The surface covered by this 69-residue minibinder, on a Trm112 family protein from environmental samples, ran from a helix near the target's N-terminus across neighbouring loops. It combined nonpolar side chains, exposed backbone and several charged residues. All structures and binding outcomes described here were computed, not measured.

Target sequence: MNRKMLEILACPIDKFHPLELFANKSDDEKVAEGTLYCQECSRFFPIIDEIPIMLPDELRDKKQDIEFLKRNIKELPEKIVKQASPWHL

Starting binder: MDEELERLFDRMLELVEEYVPDEHKELVKEFVEDIKEKAKRGKRRAERVLLVKGAVWNILENMKREASS

Modelled complex:
């Protein structure tokens, strides 16, 4: 994901802008792996392979999301890993 | 199958060209094209399609809200 997309992306659930970025694999232009977080609804949206997974809960893959959280547990705050929606560790 | 995928992404790029402001247009086109290329390579094609539709709609709604406020 190009970092400039943060200027225009909003939460797919409540339309809150801006989203908070936690970059895990990135450079100054692009984020290959990271997390978008909405402070209004407490949802997280993984960025995997440079693509943000900005889907409503019913279209999310829980197994993939849990594995993502486990893979990134050291890079993410507790508000995401332990408390975020739609699920957490 | 691939023809339907191409048509969907072409439609998304048309919406970007028509509704996204010039200052963001190239950025959003790059975003849509990246998803298209990954959808063509991967087993999760339906998921990628849903991602681009949701993302383009989300971007347009946010820009419309900013213009209105």
């Amino acid at each position: 994901m190009n970092r400039k997309m943060l200027e225009i992306l909003a939460c797919p659930i409540d339309k809150f802008h801006p989203l908070e970025l936690f970059a895990n694999k990135s450079d100054d232009e692009k984020v290959a792996e990271g997390t978008l977080y909405c402070q209004e609804c407490s949802r997280f949206f993984p960025i995997i392979d440079e693509i943000p997974i900005m889907l409503p809960d019913e279209l999310r893959d829980k197994k993939q999301d849990i594995e993502f959280l486990k893979r990134n547990i050291k890079e993410l705050p507790e508000k995401i890993v332990k408390q975020a929606s739609p699920w957490h560790l | 199958m691939d023809e339907e995928l191409e048509r969907l992404f072409d439609r998304m790029l048309e919406l970007v060209e028509e509704y996204v402001p010039d200052e963001h247009k190239e950025l959003v086109k790059e975003f849509v094209e990246d998803i298209k290329e990954k959808a063509k390579r991967g087993k999760r094609r339906a998921e990628r399609v849903l991602l681009v539709k949701g993302a383009v709609w989300n971007i347009l709604e946010n820009m419309k809200r900013e213009a209105s406020s």

The binder faced the target with its second and third helices and the loop between them. Each step introduced substitutions into the incumbent, the best design up to that point.

Step 1 was F31→W/N58→D/R65→M. Binder F31 had rested on target M5 and P52, N58 had hydrogen-bonded to the backbone of target A10 and C11, and R65 to that of target K15. The trio made predicted binding weaker. No reliable pose emerged, so contacts could not explain the loss.

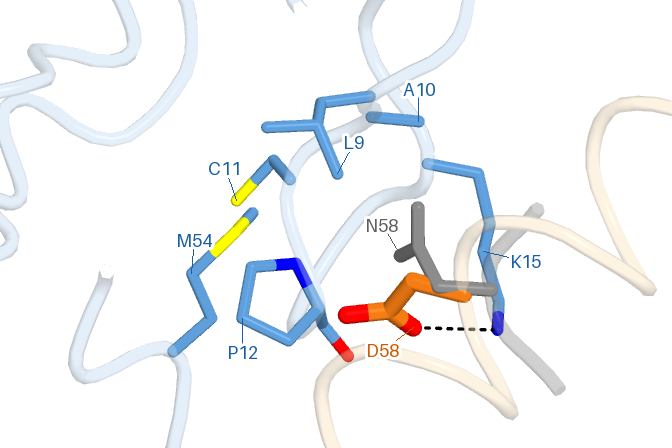
N58→D near target A10, C11 and P12, with the old side chain gray, the new one orange and target residues blue. Each close-up shows one of several predicted models, with close polar atoms joined by dashes; some don't hold up in repeat predictions, and the text doesn't count them.

Step 2 tried F31→L/L51→I/N62→D. Binder F31 had touched target M5 and P52, L51 had lain against target I53 and L55, and N62 had hydrogen-bonded to the target's I8 backbone. What happened to modelled binding was that it went down. The pose was again too uncertain to interpret, and the starting design remained the incumbent.

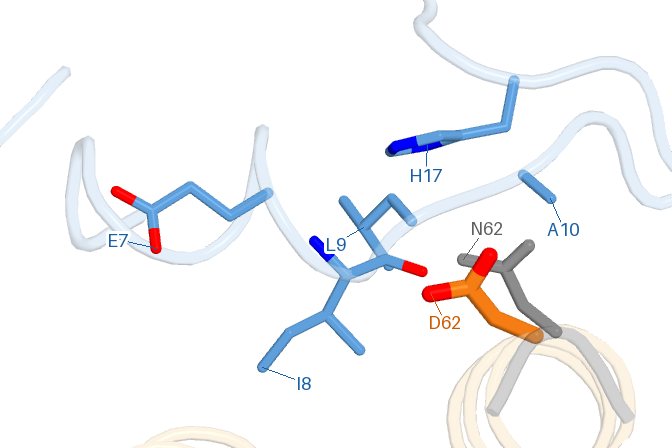
N62→D near target I8, A10 and H17.

Step 3, D34→M, replaced a helix 2 aspartate close to target E50. With it included, the binder was expected to outbind the incumbent, and the substitution was kept. Methionine lay against target E50 and I51. Removing the repulsion between two acids probably helped, and binder K38 also gained a salt bridge to target D49.

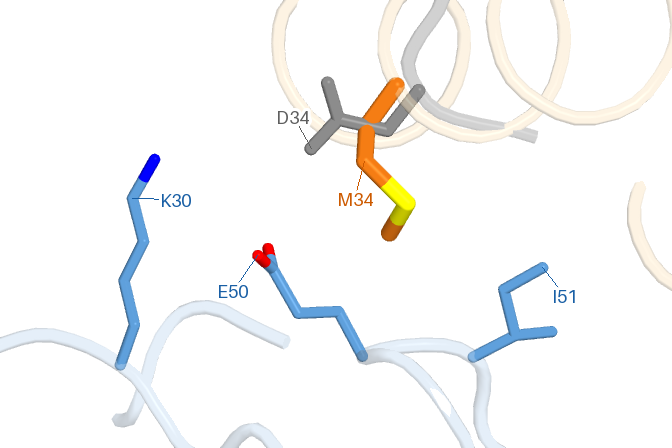
D34→M with target K30, E50 and I51.

Step 4 was H24→Y/G54→A. The helix 2 histidine had touched target I8, while the helix 3 glycine had no steady partner. Put simply, the pair made the binder stick more tightly in the prediction, and both were carried forward. Tyrosine covered target E7 and I8 and hydrogen-bonded to E7, while alanine grazed target M54 and L55. The longer ring may have helped, as may alanine's preference for helices, but their effects were not separated.

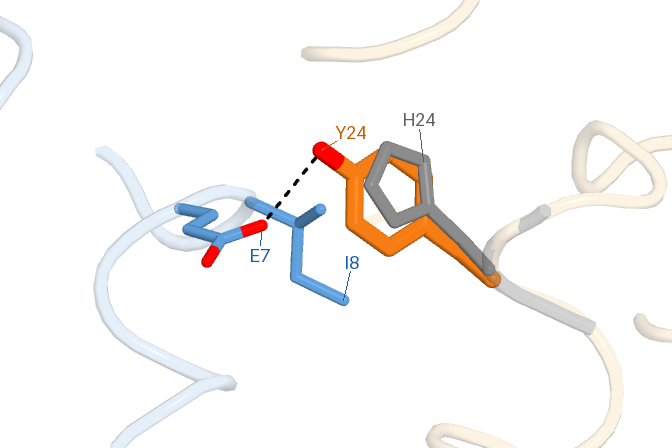
H24→Y beside target E7 and I8.

Step 5 combined M34→N/N62→Q/M63→L. Binder M34 had contacted target E50 and I51, N62 had met target A10 and the I8 backbone, and M63 had leaned on target I8. The set was computed to be favorable for binding and entered the incumbent. Asparagine only brushed the target's D49–I51 loop, glutamine gave up the backbone bond and lay across target I8, A10 and H17, and leucine stayed on I8. A neutral polar group plausibly suited the acidic loop, though this step alone could not apportion credit.

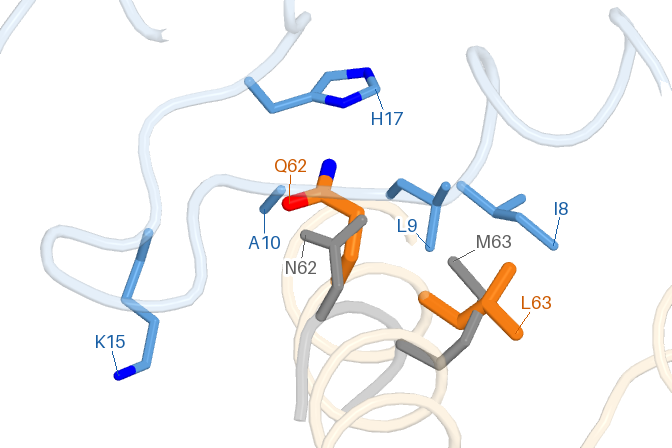
N62→Q/M63→L near target I8, A10 and H17.

Step 6 was R44→S/N58→V. The loop arginine had formed a salt bridge with target D61 and a hydrogen bond with target Q64, and the asparagine had bonded to the target's A10 backbone. Status of the pair: predicted affinity greatly diminished versus the incumbent. The pose shifted, leaving serine without a steady contact and valine against target M54. Losing polar anchors at separate sites was the likely cause.

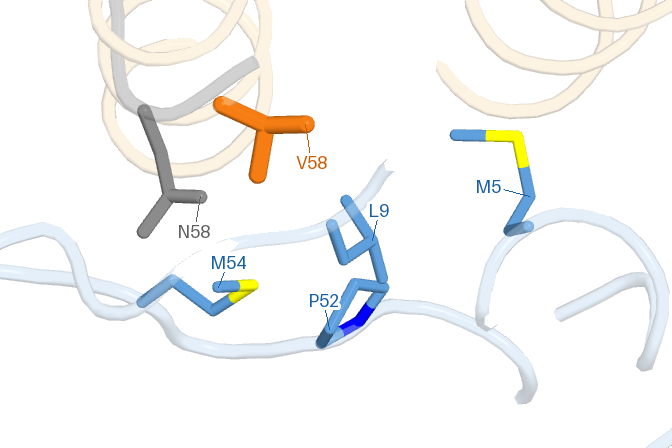
N58→V near target L9, P52 and M54, with the old binder laid onto the new pose.

Step 7 tried K38→L/I59→V. Binder K38 had touched target D49 and I51, bonding to the D49 backbone, and I59 had nestled among target M5, I8 and L9. These substitutions made computed binding much weaker. Leucine reached target I51 and I53 but could not replace the hydrogen bond, and the shorter valine scarcely reached I8. Either loss could have been responsible.

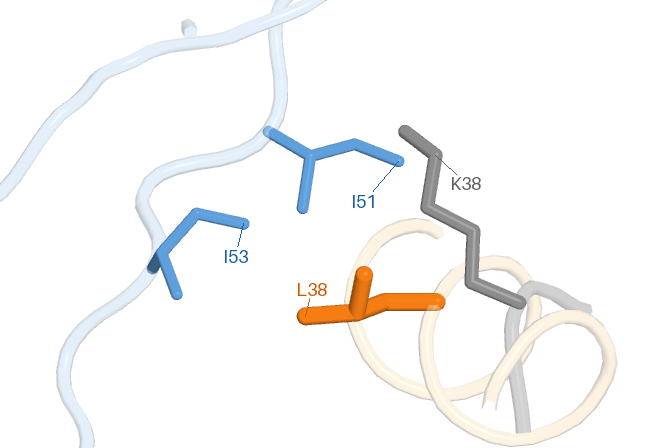
K38→L beside target I51 and I53, with the old binder superimposed on the new pose.

Step 8, E61→D, shortened a helix 3 acid that had skimmed target K15. What happened to predicted binding was that it stayed about level, so the incumbent stood. Aspartate formed a salt bridge with K15, perhaps worth little because surface charges are already well satisfied by water.

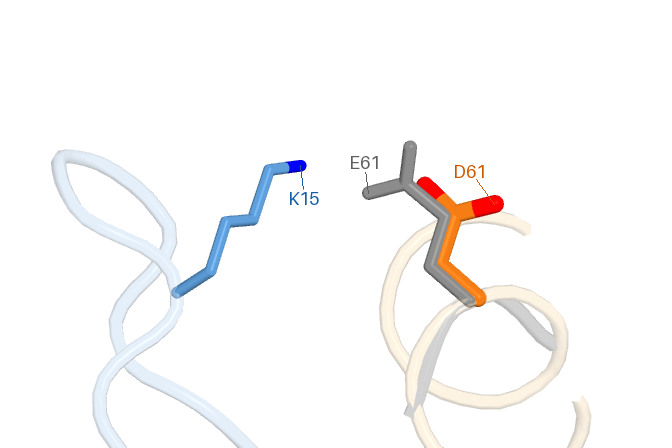
E61→D beside target K15.

Step 9 made R44→S alone, replacing the partner of target D61 and Q64. As long as it carried this serine, the binder was expected to fall far short of the incumbent. Serine found no lasting contact, and packing on target I51 and A10 also thinned. The arginine's reach and charge apparently helped seat the wider interface.

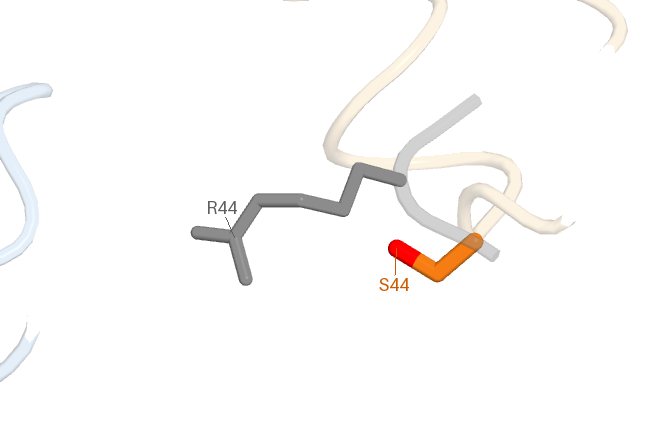
R44→S, with the old binder laid onto the new pose and no target residue close enough to draw.

Step 10 was L51→E/E61→D/L63→M. These helix 3 residues had respectively touched target I51 and I53, grazed target K15, and rested on target I8. Put simply, the modelled binder stuck far less tightly. Glutamate kept only I53, aspartate paired with K15, and methionine stayed on I8. Since E61→D had been neutral and methionine had occupied position 63 earlier, a charge on the nonpolar patch was the leading suspect.

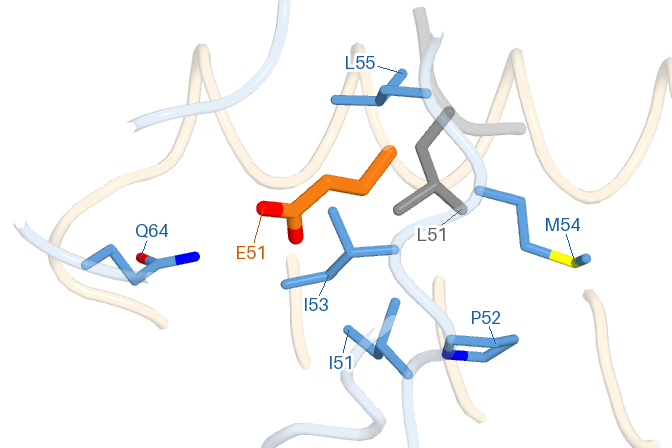
Binder L51→E near target I51, I53 and L55.

Step 11 combined Y24→W/E47→W/L51→V. Binder Y24 had engaged target E7 and I8, E47 had lightly touched target I53, L55, D61 and Q64, and L51 had covered target I51 and I53. The combination was predicted to be roughly neutral for binding and was not adopted. Binder W24 kept the packing without the hydrogen bond, W47 met target I53, and V51 met target I53 and L55. Preserved nonpolar coverage may have sufficed, or gains and losses may have cancelled.

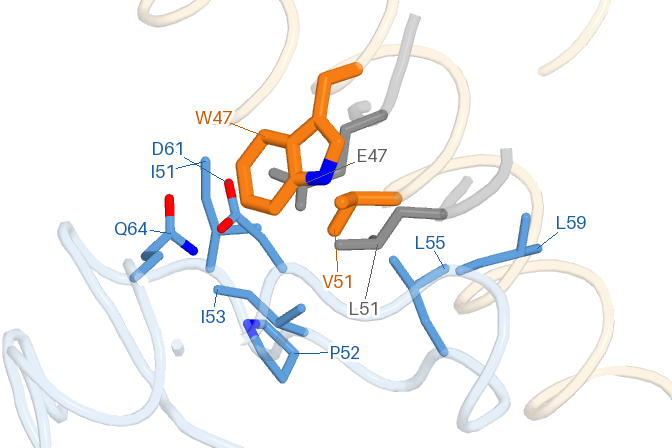
L51→V/E47→W near target I53, L55 and D61.

Step 12 paired I59→M/E61→D, changing the isoleucine among target M5, I8 and L9 and the acid near target K15. The pair made predicted binding far weaker. Methionine kept the same neighbours and aspartate bridged to K15, so the contacts did not explain the drop. With E61→D neutral alone, a need for isoleucine's particular shape seemed likely.

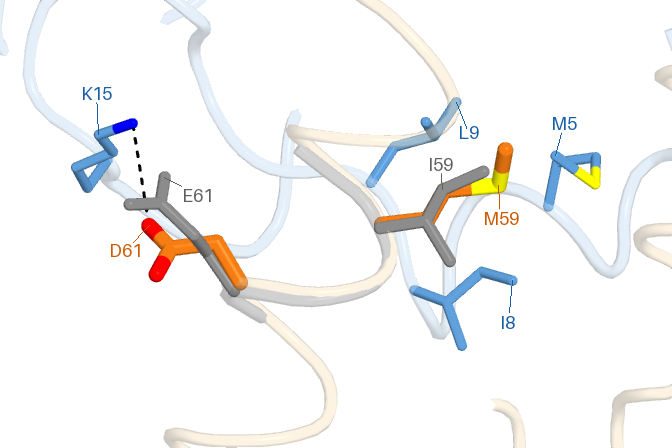
I59→M/E61→D with target M5, I8, L9 and K15.

Step 13, E66→M, changed a residue late in helix 3 that had brushed target E7 and H17. What happened to computed binding was that it went up, and this became the incumbent. Methionine only grazed target E7 and I8, so new packing explained little. Removing a negative charge near E7 may have mattered more.

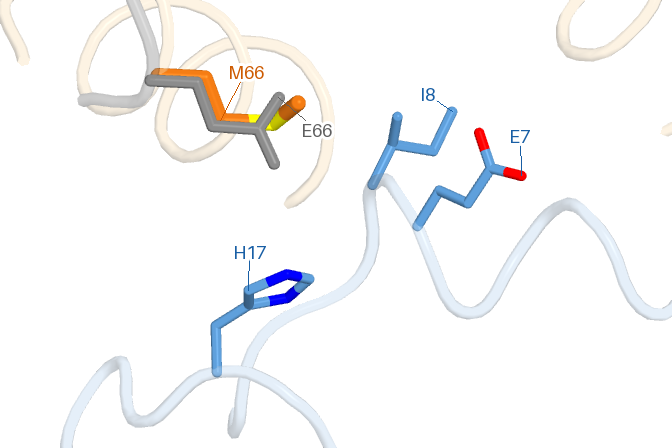
E66→M near target E7, I8 and H17.

Step 14, N34→M, restored methionine where asparagine had skimmed target D49, E50 and I51. With it in place, the binder was expected to trail the incumbent by a wide margin. Methionine settled on E50 and I51 again, while binder I59 lost target M5. Its advantage in step 3 therefore probably came from removing aspartate, with neutral, polar asparagine suiting this acidic edge better than either.

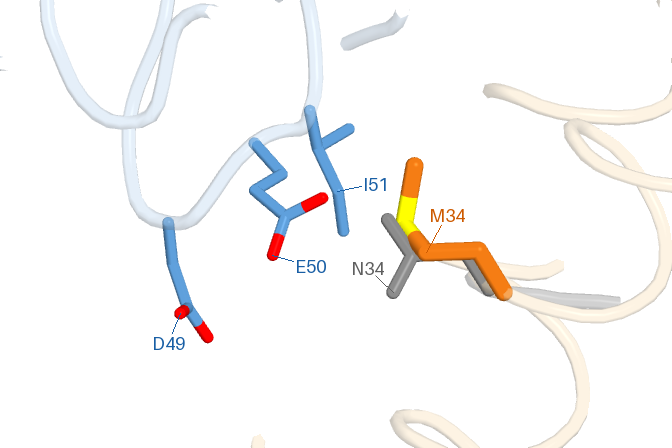
N34→M beside target D49, E50 and I51.

Step 15, L51→R, replaced a leucine that by then lay on target I53 and L55. Put simply, the binder held on much less tightly in the model. Arginine made only glancing contact with target I53 and Q64, and binder R44 lost its bonds to target D61 and Q64. Together with step 10, this suggested that the patch tolerated neither charge.

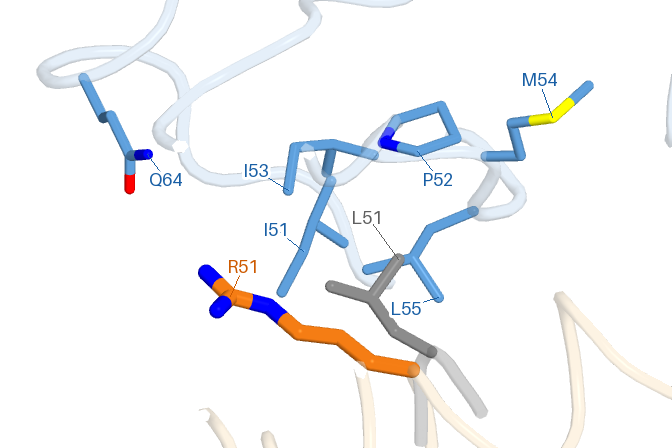
Binder L51→R near target I53, L55 and Q64.

Step 16 made N58→V alone, at the residue bonded to the target's A10 backbone. It was computed to be strongly unfavorable for binding. Valine touched target P12, but its side chain could not hydrogen-bond, which probably left the loop backbone without a partner.

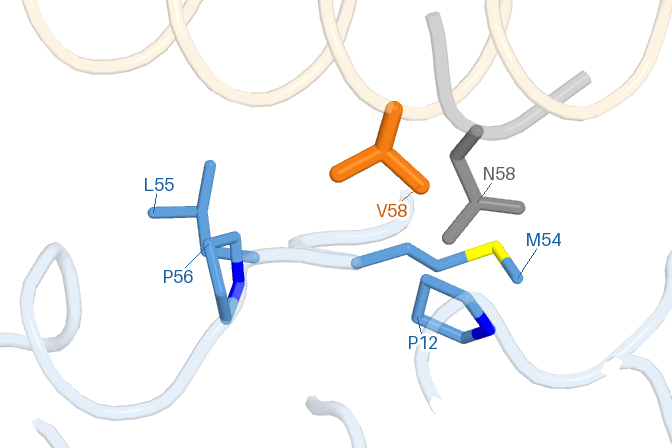
N58→V near target P12 and M54, with the old binder overlaid on the new pose.

Step 17, Y24→K, exchanged the ring that had covered target E7 and I8 and bonded to E7. Status of this substitution: modelled affinity sharply diminished versus the incumbent. Lysine touched I8 but formed no salt bridge with E7, and the distant binder R44 lost its partners. A broad ring seemed more useful here than a complementary charge.

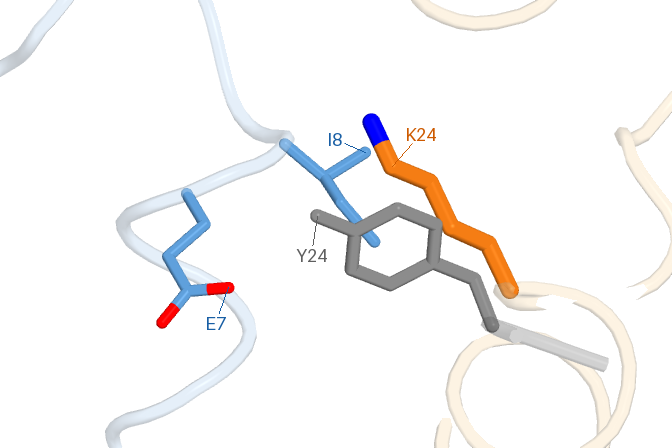
Y24→K beside target E7 and I8.

Step 18 was R48→L/Q62→A, both in helix 3. The arginine had lain on target I51, and the glutamine across target I8, A10 and H17. The pair made predicted binding much weaker. Leucine hardly reached I51, alanine merely skimmed I8 and A10, and binder R44 lost its salt bridge. Both replacements may have been too short, though neither was tested alone.

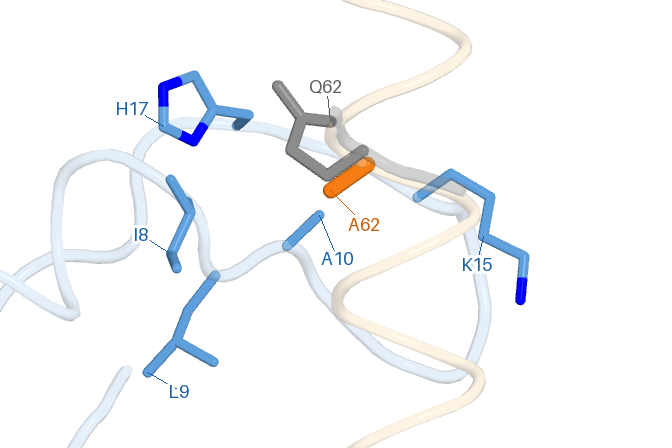
Q62→A near target I8, A10 and H17.

The best design overall was the incumbent from step 13, carrying H24→Y/D34→N/G54→A/N62→Q/M63→L/E66→M. It was predicted to bind far better than the start, with a confidently modelled interface.

Final binder: MDEELERLFDRMLELVEEYVPDEYKELVKEFVENIKEKAKRGKRRAERVLLVKAAVWNILEQLKRMASS

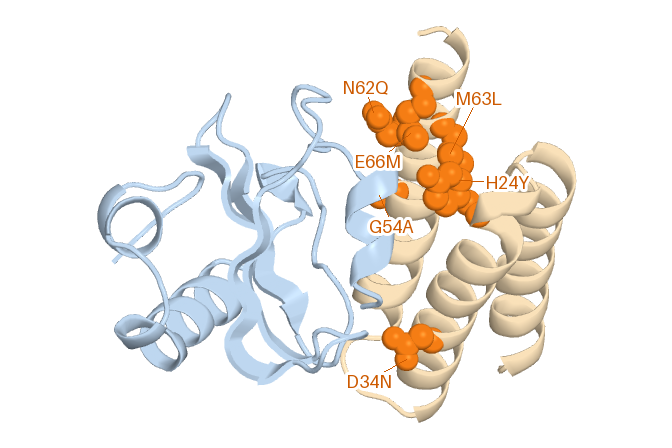
The final complex, with the target pale blue, the binder pale orange and side chains that differ from the start as orange spheres.

The predictions favored nonpolar packing held in place by specific polar anchors. The clearest preferences on the binder were arginine at 44 for target D61 and Q64, asparagine at 58 for the target's A10 backbone, an aromatic ring at 24 over target E7 and I8, and an aliphatic residue at 51 against target I53 and L55. Isoleucine at 59 appeared to fit target M5, I8 and L9 best. Binder F31, K38, R48, Q62 and L63 also lined the interface, though their support came only from combined substitutions.

Beside the target's acids, the predictions favored uncharged residues at binder positions 34 and 66, asparagine and methionine respectively. They argued against aspartate or methionine at 34, a charge at 51, lysine at 24, reshaping 59, and giving up the polar bonds at 44 or 58.